User: What surface of the target does the binder cover?

Advisor: The target is a HIRAN domain-containing protein from Betaproteobacteria. The 64-residue minibinder covers its hydrophobic N-terminal helix, neighbouring strands, a short second helix and charged loops. All structures and binding effects here are computed predictions, not experimental findings.

User: The target sequence is: MRSALSALVLAFCAAAQAQPPEASVRLLVQRSTLAGYRHAEAKAVWAHLNPGDRLELWREPDNPHDGDAVRVAWNGRKLGYVPRAENAALAWAMDRGEVLHARISRMVEHRNGRRRLEFEVTIE

The starting binder is: MSKRKKSFEEEMEETREEVLSMLSGEEREEFKKLYKKYAGSSPALIFYAFMKELREELKRELAQ

Predicted structure:
Amino acid sequence: MRSALSALVLAFCAAAQAQPPEASVRLLVQRSTLAGYRHAEAKAVWAHLNPGDRLELWREPDNPHDGDAVRVAWNGRKLGYVPRAENAALAWAMDRGEVLHARISRMVEHRNGRRRLEFEVTIE
Amino acid sequence: MSKRKKSFEEEMEETREEVLSMLSGEEREEFKKLYKKYAGSSPALIFYAFMKELREELKRELAQ
Repeated sequence: MRSALSALVLAFCAAAQAQPPEASVRLLVQRSTLAGYRHAEAKAVWAHLNPGDRLELWREPDNPHDGDAVRVAWNGRKLGYVPRAENAALAWAMDRGEVLHARISRMVEHRNGRRRLEFEVTIE
Repeated sequence: MSKRKKSFEEEMEETREEVLSMLSGEEREEFKKLYKKYAGSSPALIFYAFMKELREELKRELAQ
């Protein structure tokens, strides 16, 4: 317990206190599974997606189902949403003008044909 | 009846409580200092990510 806490604290403090020499440093804030993916659109879109592909995040503050909604798109095409249970932190940061980036981290096709798209969110 | 969606502030506090429940002694006090310093400041999102990672590591250690 002590060594795990010490290592993580040291890593965080170094990241929080260092003046990065480059503006391109990105810090991982979240991993999520795409929500709201529709089966009718999935087949065509899935064939074009690859791990590492950039995803676009769009705030939808006027979404009638969730004021924290964050839409996920690929090359301008809507894929779905950040899960409702996991979007509050991202919505908060985006509403403050923070720059978030997303990319596909893992794609899983189960034996029954169900598909999962996992993505990572980073902040600059 | 259904669960209400939590605000970011509620998620921060919940995560803080989970981490504190798994810490004691000097580690607990050190974490409290970090929370006070970073949870309300500009790197709050990064600190939230750090807390989630710490929580999972502590859970893993306690499961042994």

In the first trial, does Ala44Tyr make the binder weaker?

Advisor: Yes, it is predicted to be weaker. Ala44, on binder helix 3, rests against the target's Trp92. The tyrosine variant has no reliable placement, so contacts cannot explain the loss.

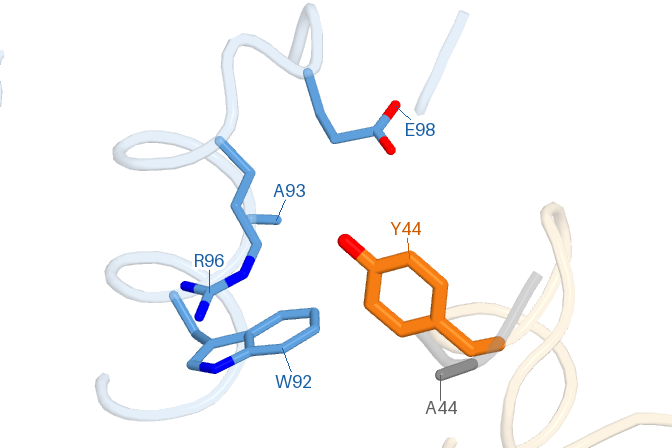
Ala44Tyr near target Trp92 and Glu98, with the old side chain gray, the new one orange and target residues blue. Here and below, any dashes link polar atoms that lie close in one sampled model; a bond that most other predictions lack is treated as absent in the text.

User: Does Leu45Gln undermine what the running best does well?

Advisor: Yes, severely, in the prediction. Leu45 in helix 3 packs against target Val29 and Ala89, while glutamine leaves the pose uncertain. A polar amide probably suits this greasy patch poorly.

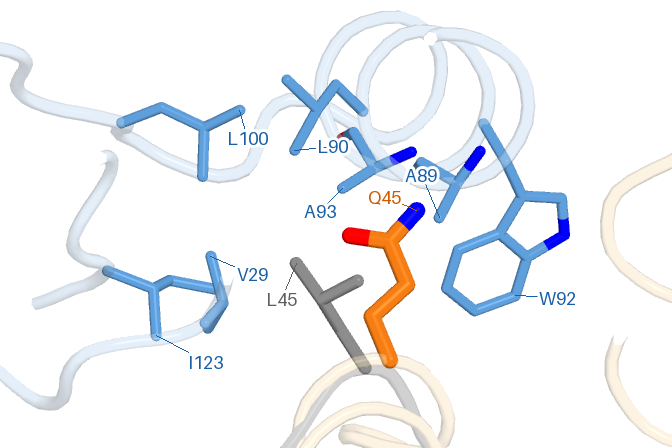
Leu45Gln laid onto the earlier pose, near target Val29 and Ala89.

User: How does Glu9Lys affect complex formation?

Advisor: Complex formation is predicted to be favoured, making this the running best. Glu9 in helix 1 grazes target Trp92; lysine has no lasting contact, though binder Leu45 gains target Ala93. The charge reversal may help indirectly.

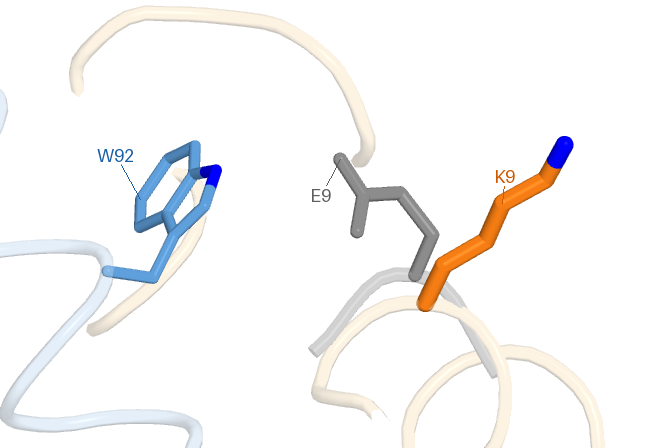
Glu9Lys beside target Trp92.

User: With Lys9 in place, assess whether Ala44Tyr damages binding.

Advisor: It doesn't; predicted binding improves, and the change is kept. Tyrosine, like alanine, lies against target Trp92. Binder Lys9 now meets that ring too, and Pro43 reaches target Ala16, while Leu45 loses Ala93. Tyrosine's value apparently depends on Lys9, perhaps because they share the tryptophan.

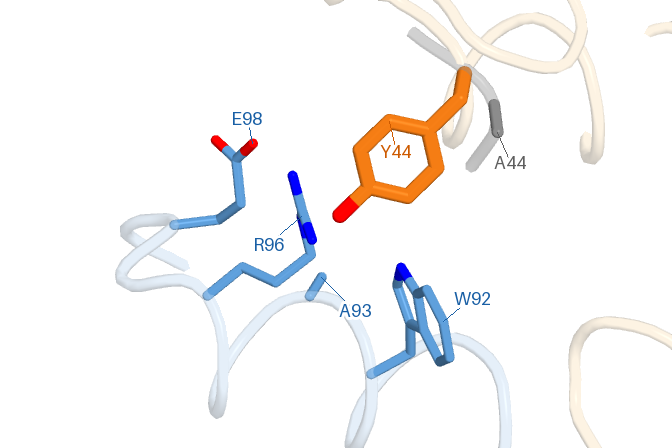
Ala44Tyr near target Trp92 and Glu98.

User: Do Glu27Asp, Leu34Lys, Tyr38Asp and Phe50Leu together enhance binding?

Advisor: No, they sharply reduce predicted binding, leaving no dependable pose. In helix 2, Glu27 forms a salt bridge with target Arg2, Leu34 covers Val9, and Tyr38 covers Phe12 and Ala16. Phe50 in helix 3 spans target Leu8, Val9 and Phe12. Charges facing this hydrophobic helix are plausibly costly, but no single change can be blamed.

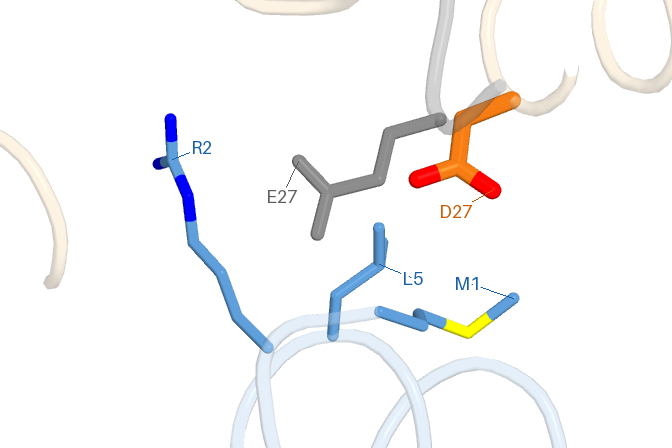
Glu27Asp laid onto the earlier pose, near target Met1, Arg2 and Leu5.

User: I wonder whether Glu11Leu weakens the binder.

Advisor: Yes, it is modelled as much weaker. Glu11 in helix 1 skims target Ala85, Ala88 and Ala89. Leucine brushes only Ala88, and binder Lys9 loses target Trp92. The added hydrophobic group seems to find little to bury against.

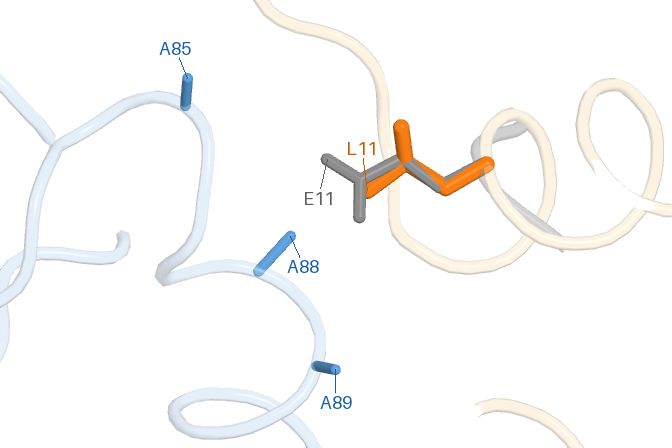
Glu11Leu near target Ala85, Ala88 and Ala89.

User: Does Glu53Asp undercut the running best?

Advisor: Yes, heavily, by prediction. Either acid at this helix 3 position only grazes target Leu8, and binder Lys5 even gains a salt bridge to target Asp66. Contacts don't explain the loss, though aspartate generally favours helices less.

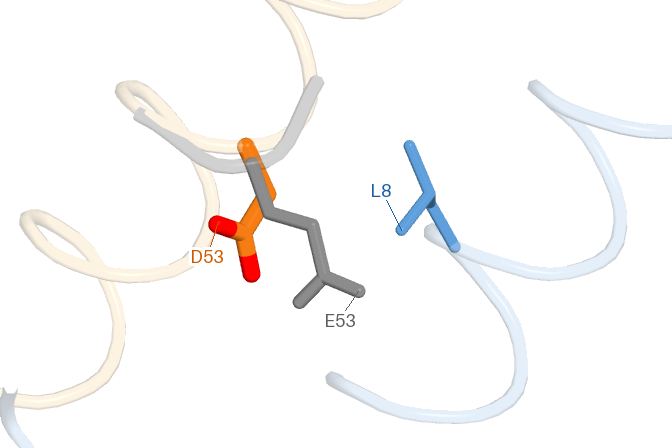
Glu53Asp beside target Leu8.

User: Predict the effect of Leu54Phe on complex formation.

Advisor: It is predicted to be strongly disfavoured. Leu54 in helix 3 sits against target Leu5 and Leu8, and phenylalanine adds Ala4. However, binder Leu34, Pro43 and Ile46 lose target Val9, Ala16 and Phe12, respectively. In this setting, the ring may shift the packing along the target helix.

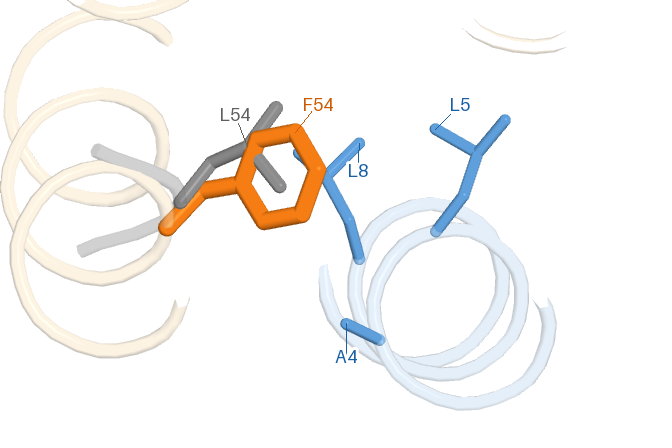
Leu54Phe near target Ala4, Leu5 and Leu8.

User: Assess whether Glu30Gln, Lys36Glu, Tyr44Ala and Ile46Ala together damage binding.

Advisor: They do; predicted binding suffers greatly. In helix 2, position 30 trades target Met1 for a light touch on Val9, while 36 has no stable contact. Ala44 retains target Trp92, but Lys9 loses it. Ile46 in helix 3 nestles among target Phe12, Leu27 and Ile123, whereas alanine hardly reaches the first two. That lost packing is a plausible cause, though not isolated.

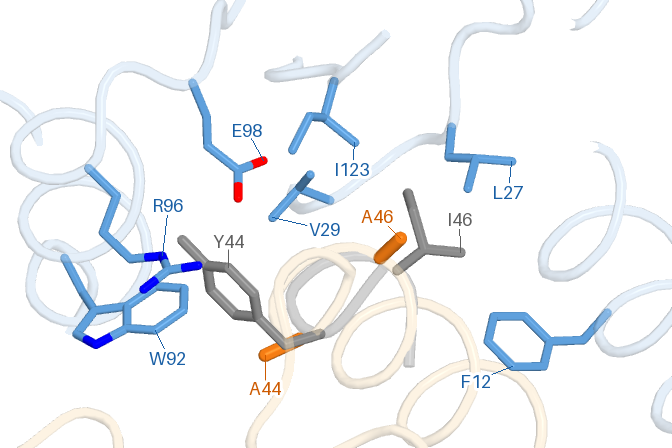
Ile46Ala and Tyr44Ala near target Phe12, Leu27, Ile123 and Trp92.

User: Does Lys6Glu enhance binding?

Advisor: No, computed binding falls steeply, and the pose becomes uncertain. Lys6, in the binder's opening loop, only brushes target Ala88, which explains little. A negative charge may be unwelcome near the target's acidic loop.

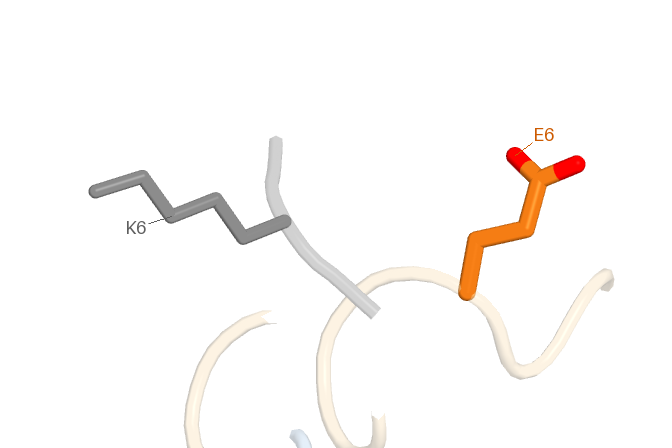
Lys6Glu laid onto the earlier pose, with no target residue close enough to draw.

User: Might Leu54Val make a weaker binder?

Advisor: Yes, weaker in the prediction. Leucine packs against target Leu5 and Leu8, while valine scarcely reaches them, suggesting it is too short.

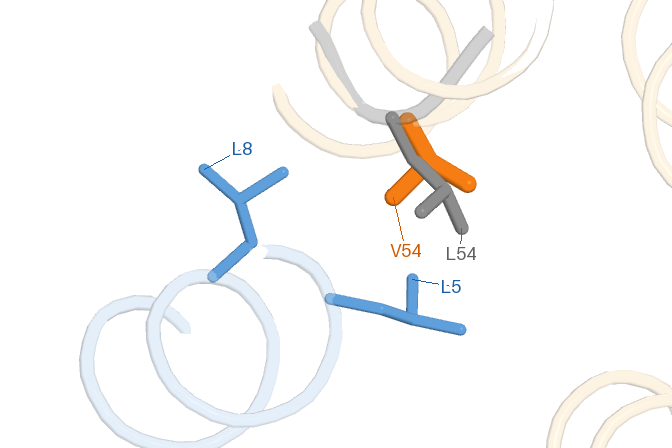
Leu54Val near target Leu5 and Leu8.

User: Does Phe8Ile undermine the running best?

Advisor: Yes, the predicted setback is large. Phe8 in helix 1 lies across target Ala88, Ala89 and Trp92; isoleucine yields no trustworthy pose. A branched chain probably cannot replace the ring's flat face.

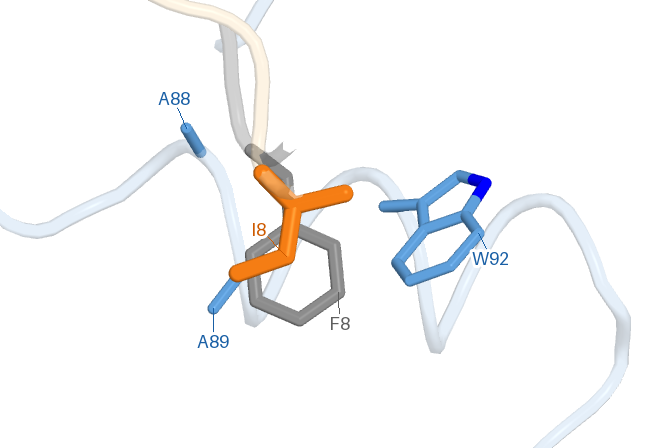
Phe8Ile near target Ala88, Ala89 and Trp92.

User: What does Lys5His do to complex formation?

Advisor: The complex is predicted to be heavily disfavoured. From the opening loop, Lys5 contacts target Asp66 and Arg84, forms a salt bridge with Asp68 and hydrogen-bonds to Asn87. Histidine engages only Arg84, and binder Ile46 loses target Ile123. Shorter and mostly neutral, histidine seems unable to sustain this network.

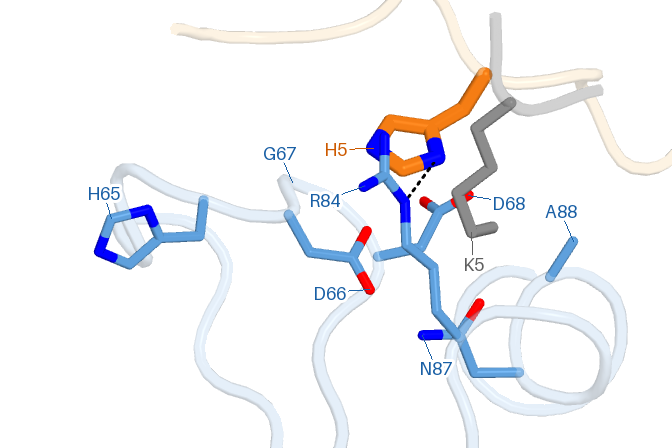
Lys5His near target Asp66, Asp68, Arg84 and Asn87.

User: Assess whether Phe8Met harms binding.

Advisor: It does; modelled binding suffers badly. The ring's packing on target Ala88, Ala89 and Trp92 gives way to an uncertain pose. With isoleucine also losing, hydrophobicity alone appears insufficient here.

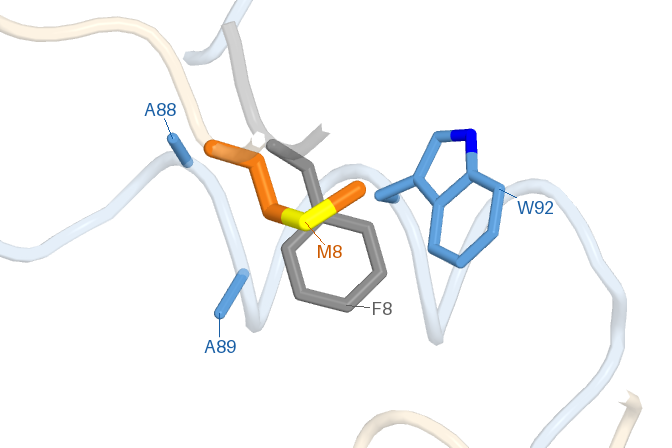
Phe8Met near target Ala88, Ala89 and Trp92.

User: Does Leu58Gln enhance binding?

Advisor: No, it greatly reduces predicted binding, with no reliable placement. Leu58, late in helix 3, only skims target Arg2, too little to explain this. It may support the binder's own fold.

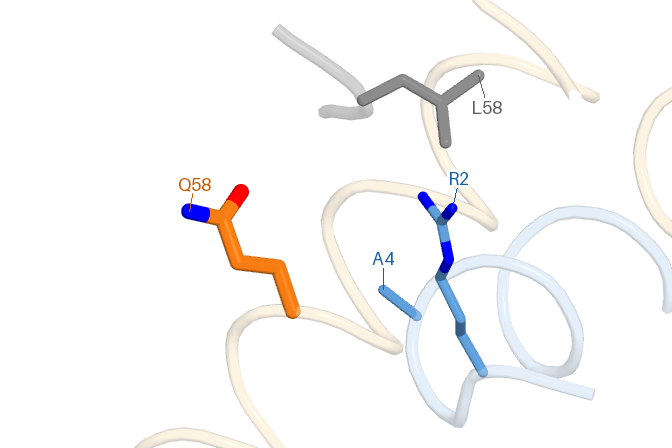
Leu58Gln laid onto the earlier pose, near target Arg2 and Ala4.

User: Do Lys32Glu, Lys36Glu, Pro43Leu and Leu54Phe together make the binder weaker?

Advisor: Not weaker; predicted to be stronger, in fact, and all four are carried forward. Positions 32 and 36 in helix 2 make no lasting target contact before or after. Loop residue 43 keeps target Ala16, Phe54 holds Leu5 but not Leu8, and binder Glu57 loses target Ala4. Since Leu54Phe loses alone, its companions evidently matter, but contacts don't show how.

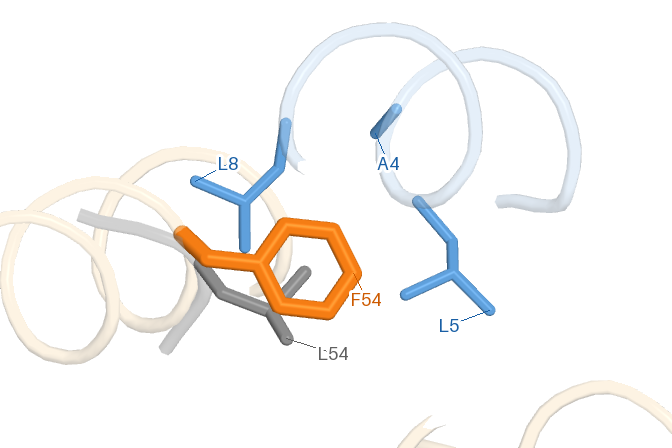
Leu54Phe near target Ala4, Leu5 and Leu8.

User: Does Glu30Ile undermine the new running best?

Advisor: Yes, it is predicted to. Glu30 in helix 2 now has no persistent target contact. Isoleucine grazes target Val9 while binder Ile46 loses target Phe12, apparently a poor trade.

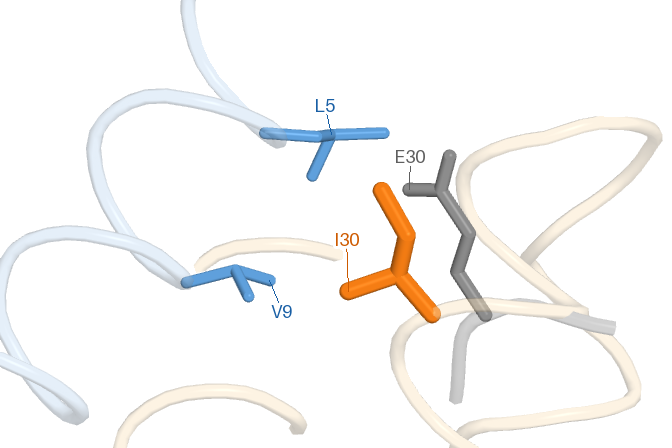
Glu30Ile near target Leu5 and Val9.

User: Predict how Tyr48Ile affects complex formation.

Advisor: It is predicted to be strongly disfavoured. Tyr48 in helix 3 covers target Ala89, and isoleucine leaves the pose unresolved. A broad ring may cover that small residue better.

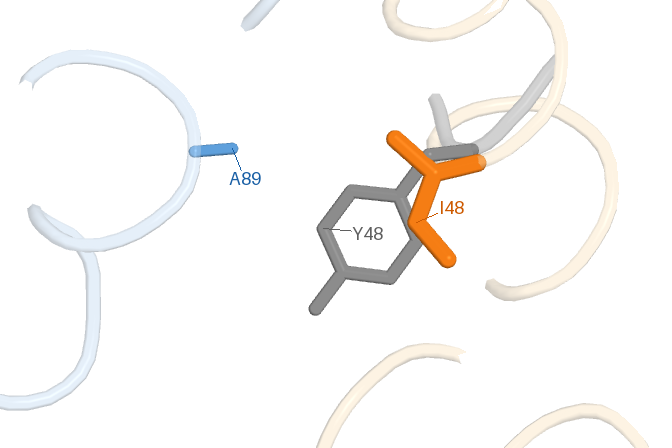
Tyr48Ile beside target Ala89.

User: Which design is best overall?

Advisor: The one carrying Glu9Lys, Lys32Glu, Lys36Glu, Pro43Leu, Ala44Tyr and Leu54Phe. It is predicted to bind far better than the start, with a confident interface in which Tyr44 also hydrogen-bonds to target Glu98.

Its sequence is: MSKRKKSFKEEMEETREEVLSMLSGEEREEFEKLYEKYAGSSLYLIFYAFMKEFREELKRELAQ

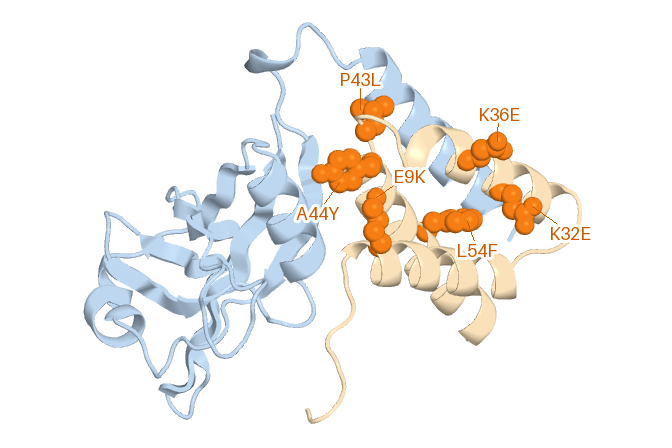
The final complex, with the target pale blue, the binder pale orange and changed side chains as orange spheres.

User: What does this target want from a binder?

Advisor: The predictions favour a long, positive side chain at binder position 5 for target Asp68, and aromatics at 8 and 48 over the helix bearing Ala89 and Trp92. Tyr44 helps there when paired with Lys9. They favour sizeable hydrophobic residues at 45 and 46 against the target's strands. Along its N-terminal helix, the best design retains Leu34, Tyr38 and Phe50, with Glu27 pairing with target Arg2. Position 54 suits leucine, or phenylalanine alongside its companion changes.

The predictions argue against shrinking these side chains, putting polar groups on the hydrophobic patches, or adding hydrophobic ones at 11 and 30. Lys6, Glu53 and Leu58 also appear worth keeping despite their sparse contacts.